# Substitutions in a minibinder against a Streptomyces helicase associated domain-containing protein

Target, a helicase associated domain-containing protein from Streptomyces: MLGNKPLEEPSAAPAAGRAARGRPSKAQQAFQRGLTALAQWVEREGARPVPCGHAEEIAVDGETDPVVVKLGVWISNIRARRDKLTQEQLEALRELGVERA

Starting binder: SREEFKRRLVRMMLEKMSRVNSPEELDRLNAEILREVEKYVLRENGFVDQDEVFLLQEEITQAPEVDALHERVANQ

Predicted complex (target, then binder):
Amino acid sequence: MLGNKPLEEPSAAPAAGRAARGRPSKAQQAFQRGLTALAQWVEREGARPVPCGHAEEIAVDGETDPVVVKLGVWISNIRARRDKLTQEQLEALRELGVERA
Amino acid sequence: SREEFKRRLVRMMLEKMSRVNSPEELDRLNAEILREVEKYVLRENGFVDQDEVFLLQEEITQAPEVDALHERVANQ
């Protein structure tokens, strides 16, 4: 009874994933800005929690002025939507040390 | 109307934000806004479009009208 649970995943063949990257949706762009701001915070502050009112400035290609991300609110919104995030989004957050808190 | 819904939810947020003093309270407020946004999107589109929900929640929770309150909370 040495049942092995087969790990059979359908091959991901998402040409859609590449198309989404070639023309990211507004939602994808907003997520990426938050992720960039979070990466910047973590690089500077480590594991310190983001204050709920914190705003982080990031540089965006093609923009002269820095873009302000309200990172504390962004983190809260992501936490509320945790079960709706894609695997790719979850991996990106995990690499920054943000987990399912 | 989308703009009227946004304005109503921003006003609700402004009224409740003055009492937010912790990450848990912020999480509760944003979860409440998320539920209202999902209901609105479901009514308007017939299904819960997660991209639209995300964008609308962002527009409400990060509206410039609440910037001063965010600074106040951060200082407490």

All structures were computed, and every effect was inferred by comparing predicted interfaces rather than measured.

## 1. Positions 51, 62 and 63

The substitutions D to G at position 51, Q to R at 62 and A to Y at 63 were predicted to be strongly unfavorable. In the starting binder, D51 rested on target A27, while Q62 lay against target K70 and hydrogen-bonded to it through the backbone. The candidate could not be placed reliably on the target. Helix weakening by glycine or repulsion between arginine and K70 were possible causes. The starting binder remained the template, the design on which the next candidate was built.

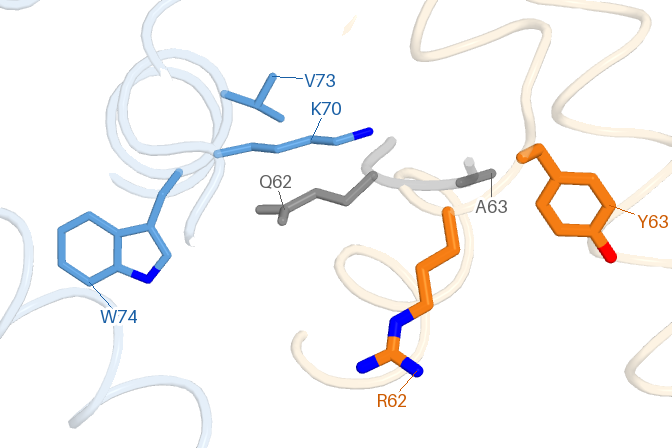
Q to R at position 62 and A to Y at 63 with target K70, V73 and W74, showing old side chains in gray, new ones in orange and target residues in blue. These views use one predicted model apiece and draw its polar contacts as dashes; some don't hold up in repeat predictions, and the text doesn't count them.

## 2. Positions 27, 57 and 62

The combination of D to Q at position 27, Q to Y at 57 and Q to E at 62 was predicted to reduce affinity. Binder D27, in helix 2, had formed a salt bridge with target R79 and a hydrogen bond with S76, and neutral glutamine kept neither. Binder N30 also lost its bond to S76. These losses may have outweighed the new packing of Y57 on target R81 and E62 on target V73.

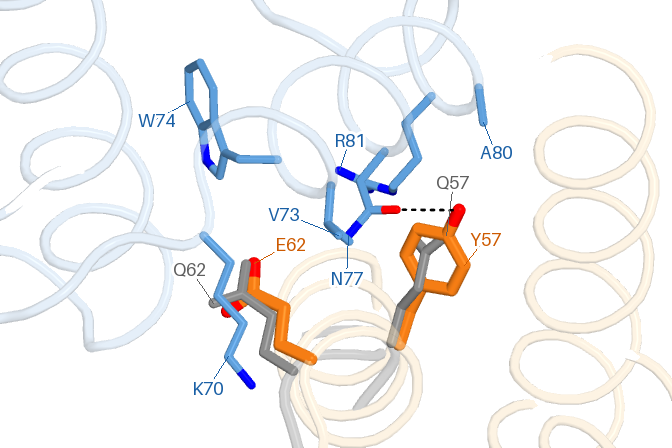
Q to E at position 62 and Q to Y at 57 with target K70, V73, N77 and R81.

## 3. Positions 51 and 61

With D to F at position 51 and T to I at 61, both in helix 3, the variant was expected to bind worse. Binder F51 only grazed target A27. Isoleucine, lacking threonine's hydroxyl, gave up the hydrogen bond to target N77, although it packed against V73 and N77 and made a backbone hydrogen bond to K70. Either substitution could have been responsible.

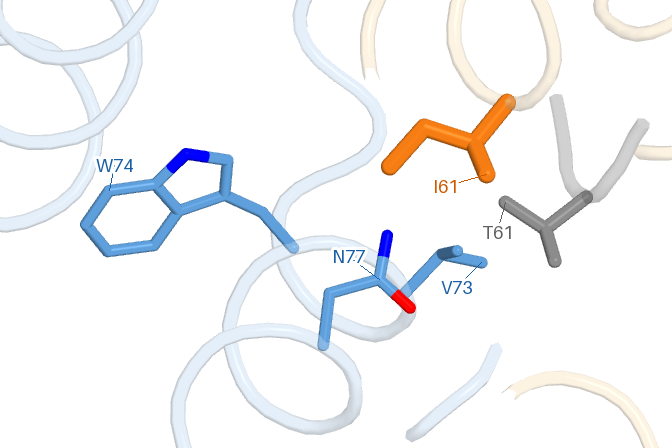
T to I at position 61 with target V73, W74 and N77.

## 4. Positions 50 and 70

The candidate carrying Q to E at position 50 and H to Y at 70, modelled with the target, appeared to be a stronger binder. Binder Q50 had hydrogen-bonded to target R81, whereas the negatively charged glutamate formed salt bridges with both R81 and K84. In helix 4, tyrosine kept histidine's packing on target V73 and also reached target K70. Both changes plausibly helped, and this candidate became the template.

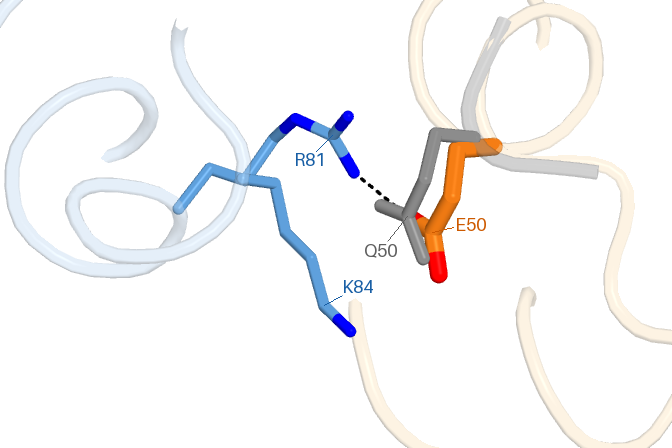
Q to E at position 50 with target R81 and K84.

## 5. Position 50

Substituting E to K at position 50 was unfavorable in the prediction. The salt bridges disappeared, and the lysine made only marginal contact with target R81 and K84. This isolated charge reversal suggested that the basic patch preferred an acidic partner, and E50 was retained.

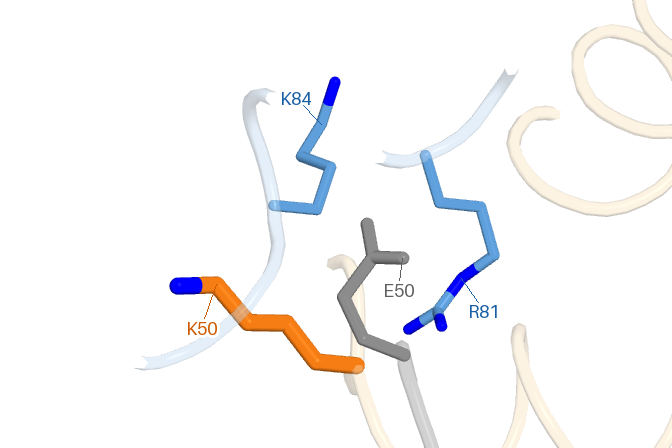
E to K at position 50 with target R81 and K84.

## 6. Positions 50, 53 and 54

Together, E to D at position 50, V to R at 53 and F to L at 54 lowered the predicted affinity. The shorter aspartate bridged to target R81 but no longer to K84, and binder R53 brought a like charge close to R81. Binder F54 had covered target A27, A30, F31 and R81, while leucine reached only the alanines. The binder also shifted on the target, and no single cause could be assigned.

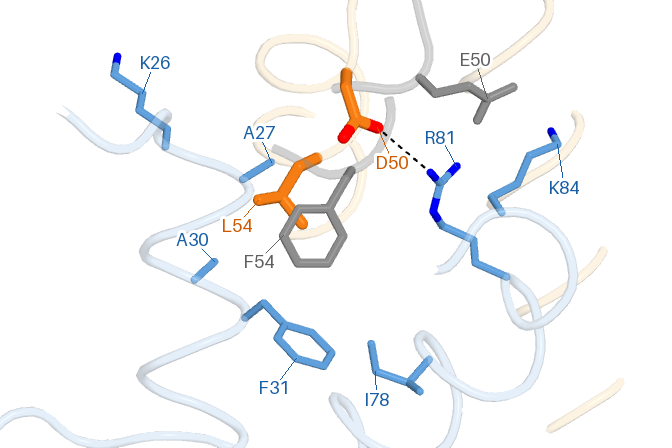
F to L at position 54 and E to D at 50 with target A27, A30, F31, R81 and K84.

## 7. Position 57

The variant with Q to H at position 57 was predicted to bind better. Glutamine in helix 3 had both packed against and hydrogen-bonded to target N77, and histidine kept only the packing. The contacts did not explain the gain, though they suggested that this hydrogen bond was dispensable. H57 entered the template.

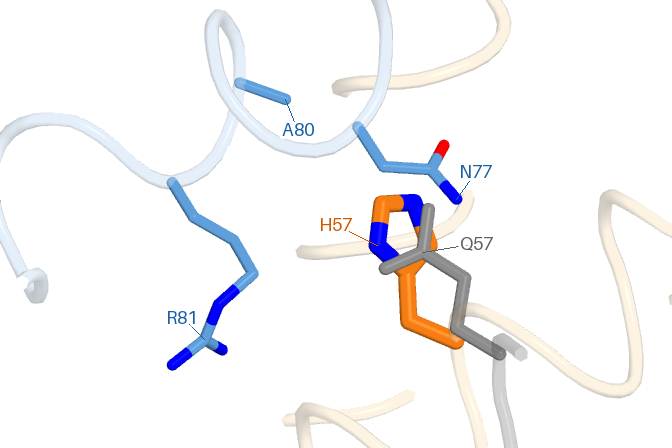
Q to H at position 57 with target N77, A80 and R81.

## 8. Positions 26, 62 and 74

With L to A at position 26, Q to G at 62 and A to S at 74, the modelled complex suggested stronger binding. Binder A26 relinquished leucine's contact with target C52, and G62 shed side-chain packing but kept the backbone hydrogen bond to target K70. Binder S74 packed on C52 and hydrogen-bonded to the backbone of target G53, loop residues that alanine had only brushed. Binder Y70 also gained packing on C52, and D27 on target R79. Smaller side chains may have let the binder settle differently, but their contributions were not separated. All three substitutions were carried forward.

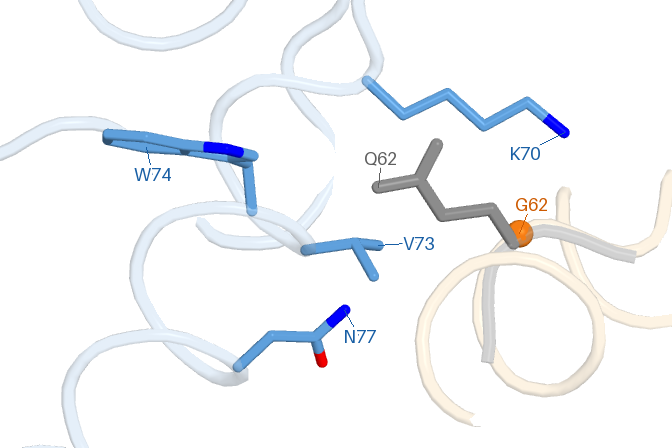
Q to G at position 62 with target K70, V73, W74 and N77.

## 9. Position 26

The substitution A to R at position 26 was computed to be unfavorable. Arginine in helix 2 touched target C52, where alanine had made no lasting contact. The added contact evidently did not pay, perhaps because a long, positive side chain suited this basic target surface poorly.

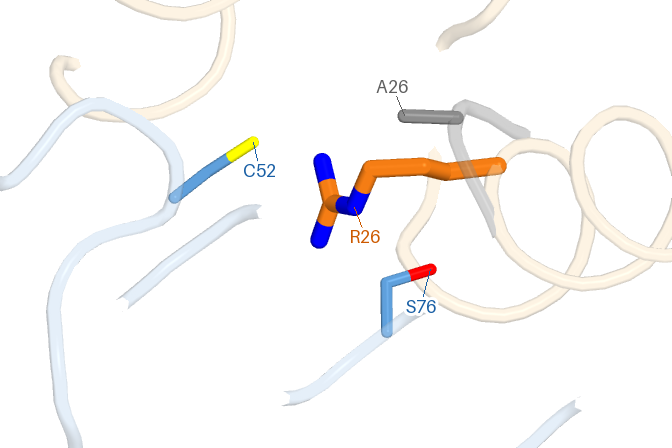
A to R at position 26 with target C52 and S76.

## 10. Positions 50, 58 and 64

The set of E to Q at position 50, E to W at 58 and P to V at 64 sharply reduced the predicted affinity. Binder Q50 replaced the salt bridges to target R81 and K84 with hydrogen bonding to R81. Binder W58 packed on target K70, V73 and W74 but lost glutamate's hydrogen bond to W74, and V64 made no steady contact. Binder D27 and N30 also lost their bonds to target S76. The added bulk apparently did not compensate for these polar losses.

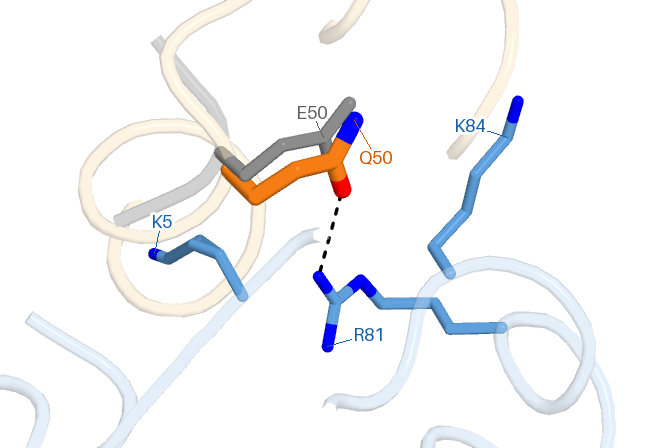
E to Q at position 50 with target R81 and K84.

## 11. Positions 55, 62 and 73

The variant with L to M at position 55, G to F at 62 and V to Q at 73 was expected to bind less well. Binder M55 packed on target K26 and A27 as leucine had, and F62 added packing on target K70, V73 and W74. However, binder E58 lost its hydrogen bond to W74, possibly through crowding. Binder Q73 scarcely reached target C52, on which valine had rested, and binder S74 lost its packing there too.

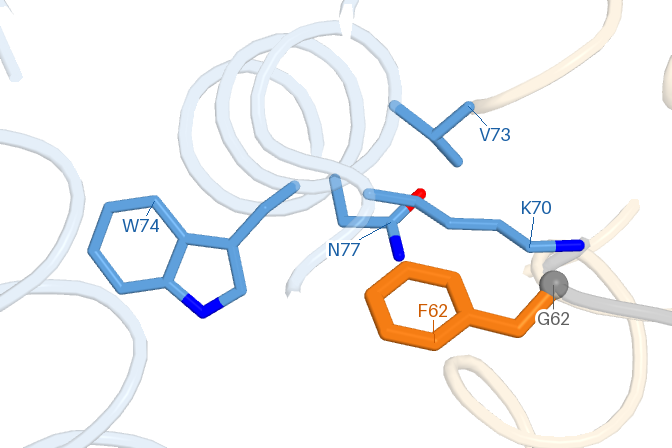
G to F at position 62 with target K70, V73 and W74.

## 12. Position 40

With Y to F at position 40, the modelled binder seemed about as strong as the template. Neither residue at this helix 2 position had a persistent contact with the target, so removing the hydroxyl presumably cost little. Y40 was kept.

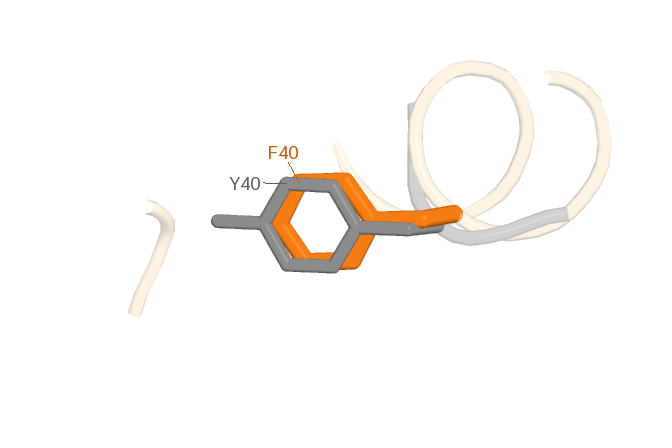
Y to F at position 40, with no target residue near enough to be drawn.

## 13. Positions 30, 51 and 70

The substitutions N to S at position 30, D to S at 51 and Y to M at 70 were predicted to be markedly unfavorable. Binder N30 had hydrogen-bonded to target S76 and N77, and the shorter serine bonded only to N77. Binder S51 largely withdrew from target A27. Binder M70 packed on target G53 and V73 instead of C52 and V73, and binder V73 and S74 also lost their packing on C52. The penalty may have been spread across these sites.

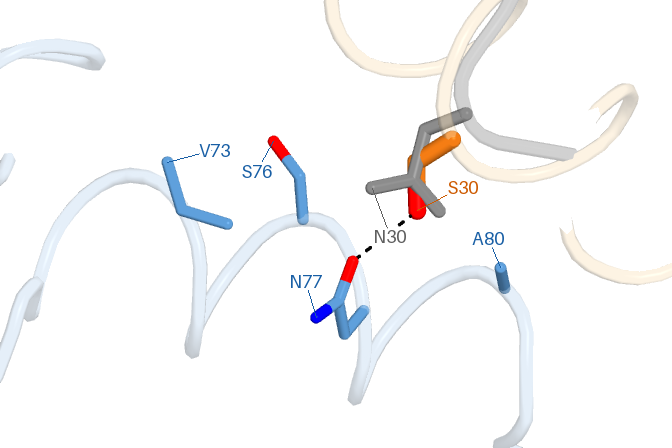
N to S at position 30 with target S76 and N77.

## 14. Positions 51, 64 and 71

Combining D to W at position 51, P to D at 64 and E to L at 71 greatly reduced the computed affinity. Binder W51 left target A27 and only skimmed P24. Binder D64 gained a salt bridge with target K70, and L71 packed on target G53. The contacts did not account for so large a loss, although removing proline near the start of helix 4 might have altered the local structure.

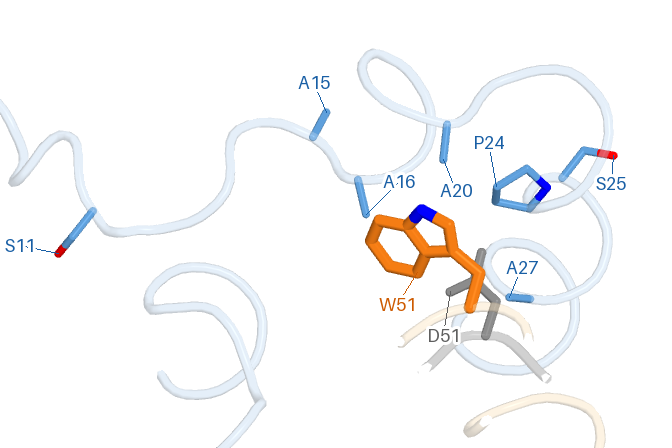
D to W at position 51 with target P24, S25 and A27.

## 15. Positions 34, 67 and 73

The variant with L to Y at position 34, D to L at 67 and V to S at 73 was predicted to bind far worse. Binder Y34 packed on target A80 and R81 as leucine had. Binder L67 traded the salt bridge with target K70 for nonpolar packing, and S73 hardly met target C52. The hydrogen bonds from binder E58 to target W74 and from G62 to K70 also vanished, suggesting a wider loosening around K70.

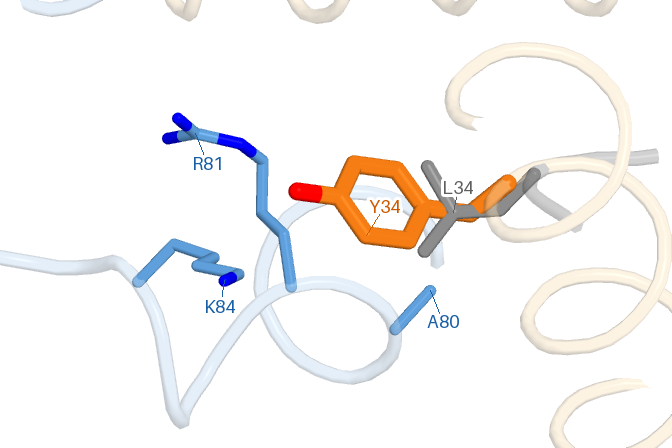
L to Y at position 34 with target A80, R81 and K84.

## 16. Positions 26 and 39

With A to R at position 26 and K to A at 39, the modelled complex indicated a much weaker binder. Binder R26 again touched target C52, but here its charge lay near target R79, and binder D27 lost its packing on R79. Repulsion was therefore plausible. Position 39 had no steady target contact before or after, so the contacts left its role unexplained.

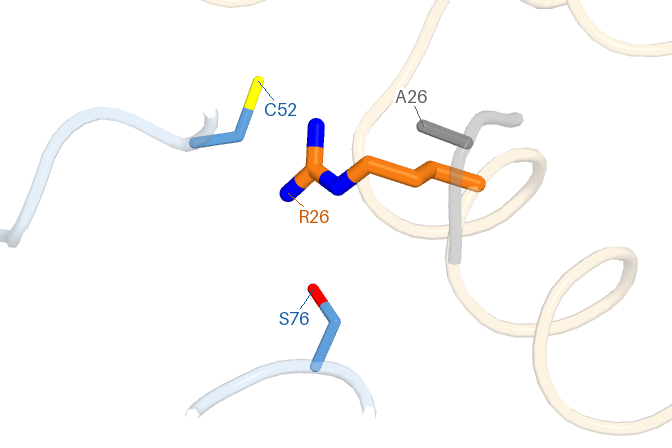
A to R at position 26 with target C52 and S76.

## 17. Position 70

The substitution Y to L at position 70 was predicted to be unfavorable. Tyrosine had packed against target C52 and V73, whereas leucine made only glancing contact with these and G53. The aromatic ring probably spanned a gap that leucine could not fill, and Y70 was retained.

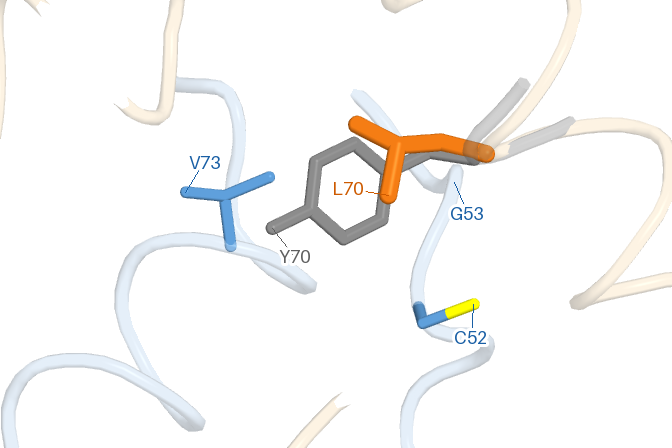
Y to L at position 70 with target C52, G53 and V73.

## Final design and target preferences

The best design was candidate 8, which combined A26, E50, H57, G62, Y70 and S74. Its interface was modelled with confidence, and it was predicted to bind far better than the starting binder.

Final binder: SREEFKRRLVRMMLEKMSRVNSPEEADRLNAEILREVEKYVLRENGFVDEDEVFLLHEEITGAPEVDALYERVSNQ

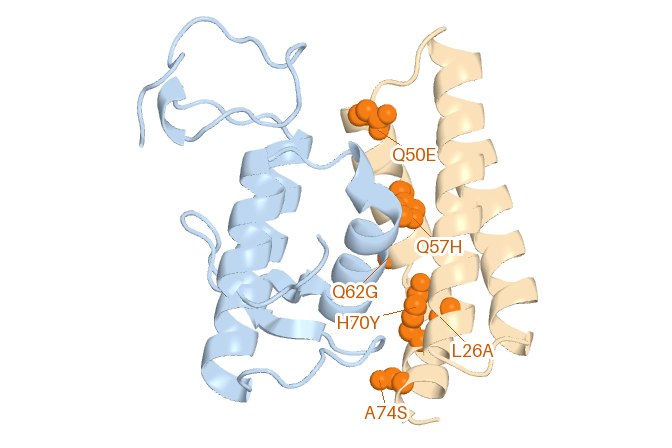
The whole final complex, with the target in pale blue, the binder in pale orange and side chains that differ from the start as orange spheres.

The predictions favored acidic binder residues opposite the target's basic ones: E50 at R81 and K84, D27 at R79, and D67 at K70. They also favored close packing, with binder F54 on target A27, A30, F31 and R81, H57 on N77, and Y70, V73 and S74 around target C52. Binder L34 on target A80 and R81, and D51 and L55 on A27, completed this packing. Hydrogen bonds ran from binder N30 to target S76 and N77, T61 to N77, E58 to W74, and S74 to the G53 backbone. The support was most direct for E50, H57, Y70 and A26, which were compared through single substitutions; the other preferences rested on contacts and combined changes.

The predictions disfavored positive charge at binder positions 26 and 50, and leucine in place of the ring at 70. Candidates that replaced D51 or put large aromatics at 58 or 62 also fared worse, though always alongside other substitutions. Extra contact alone did not reliably improve predicted binding, and the best design had small residues at 26 and 62.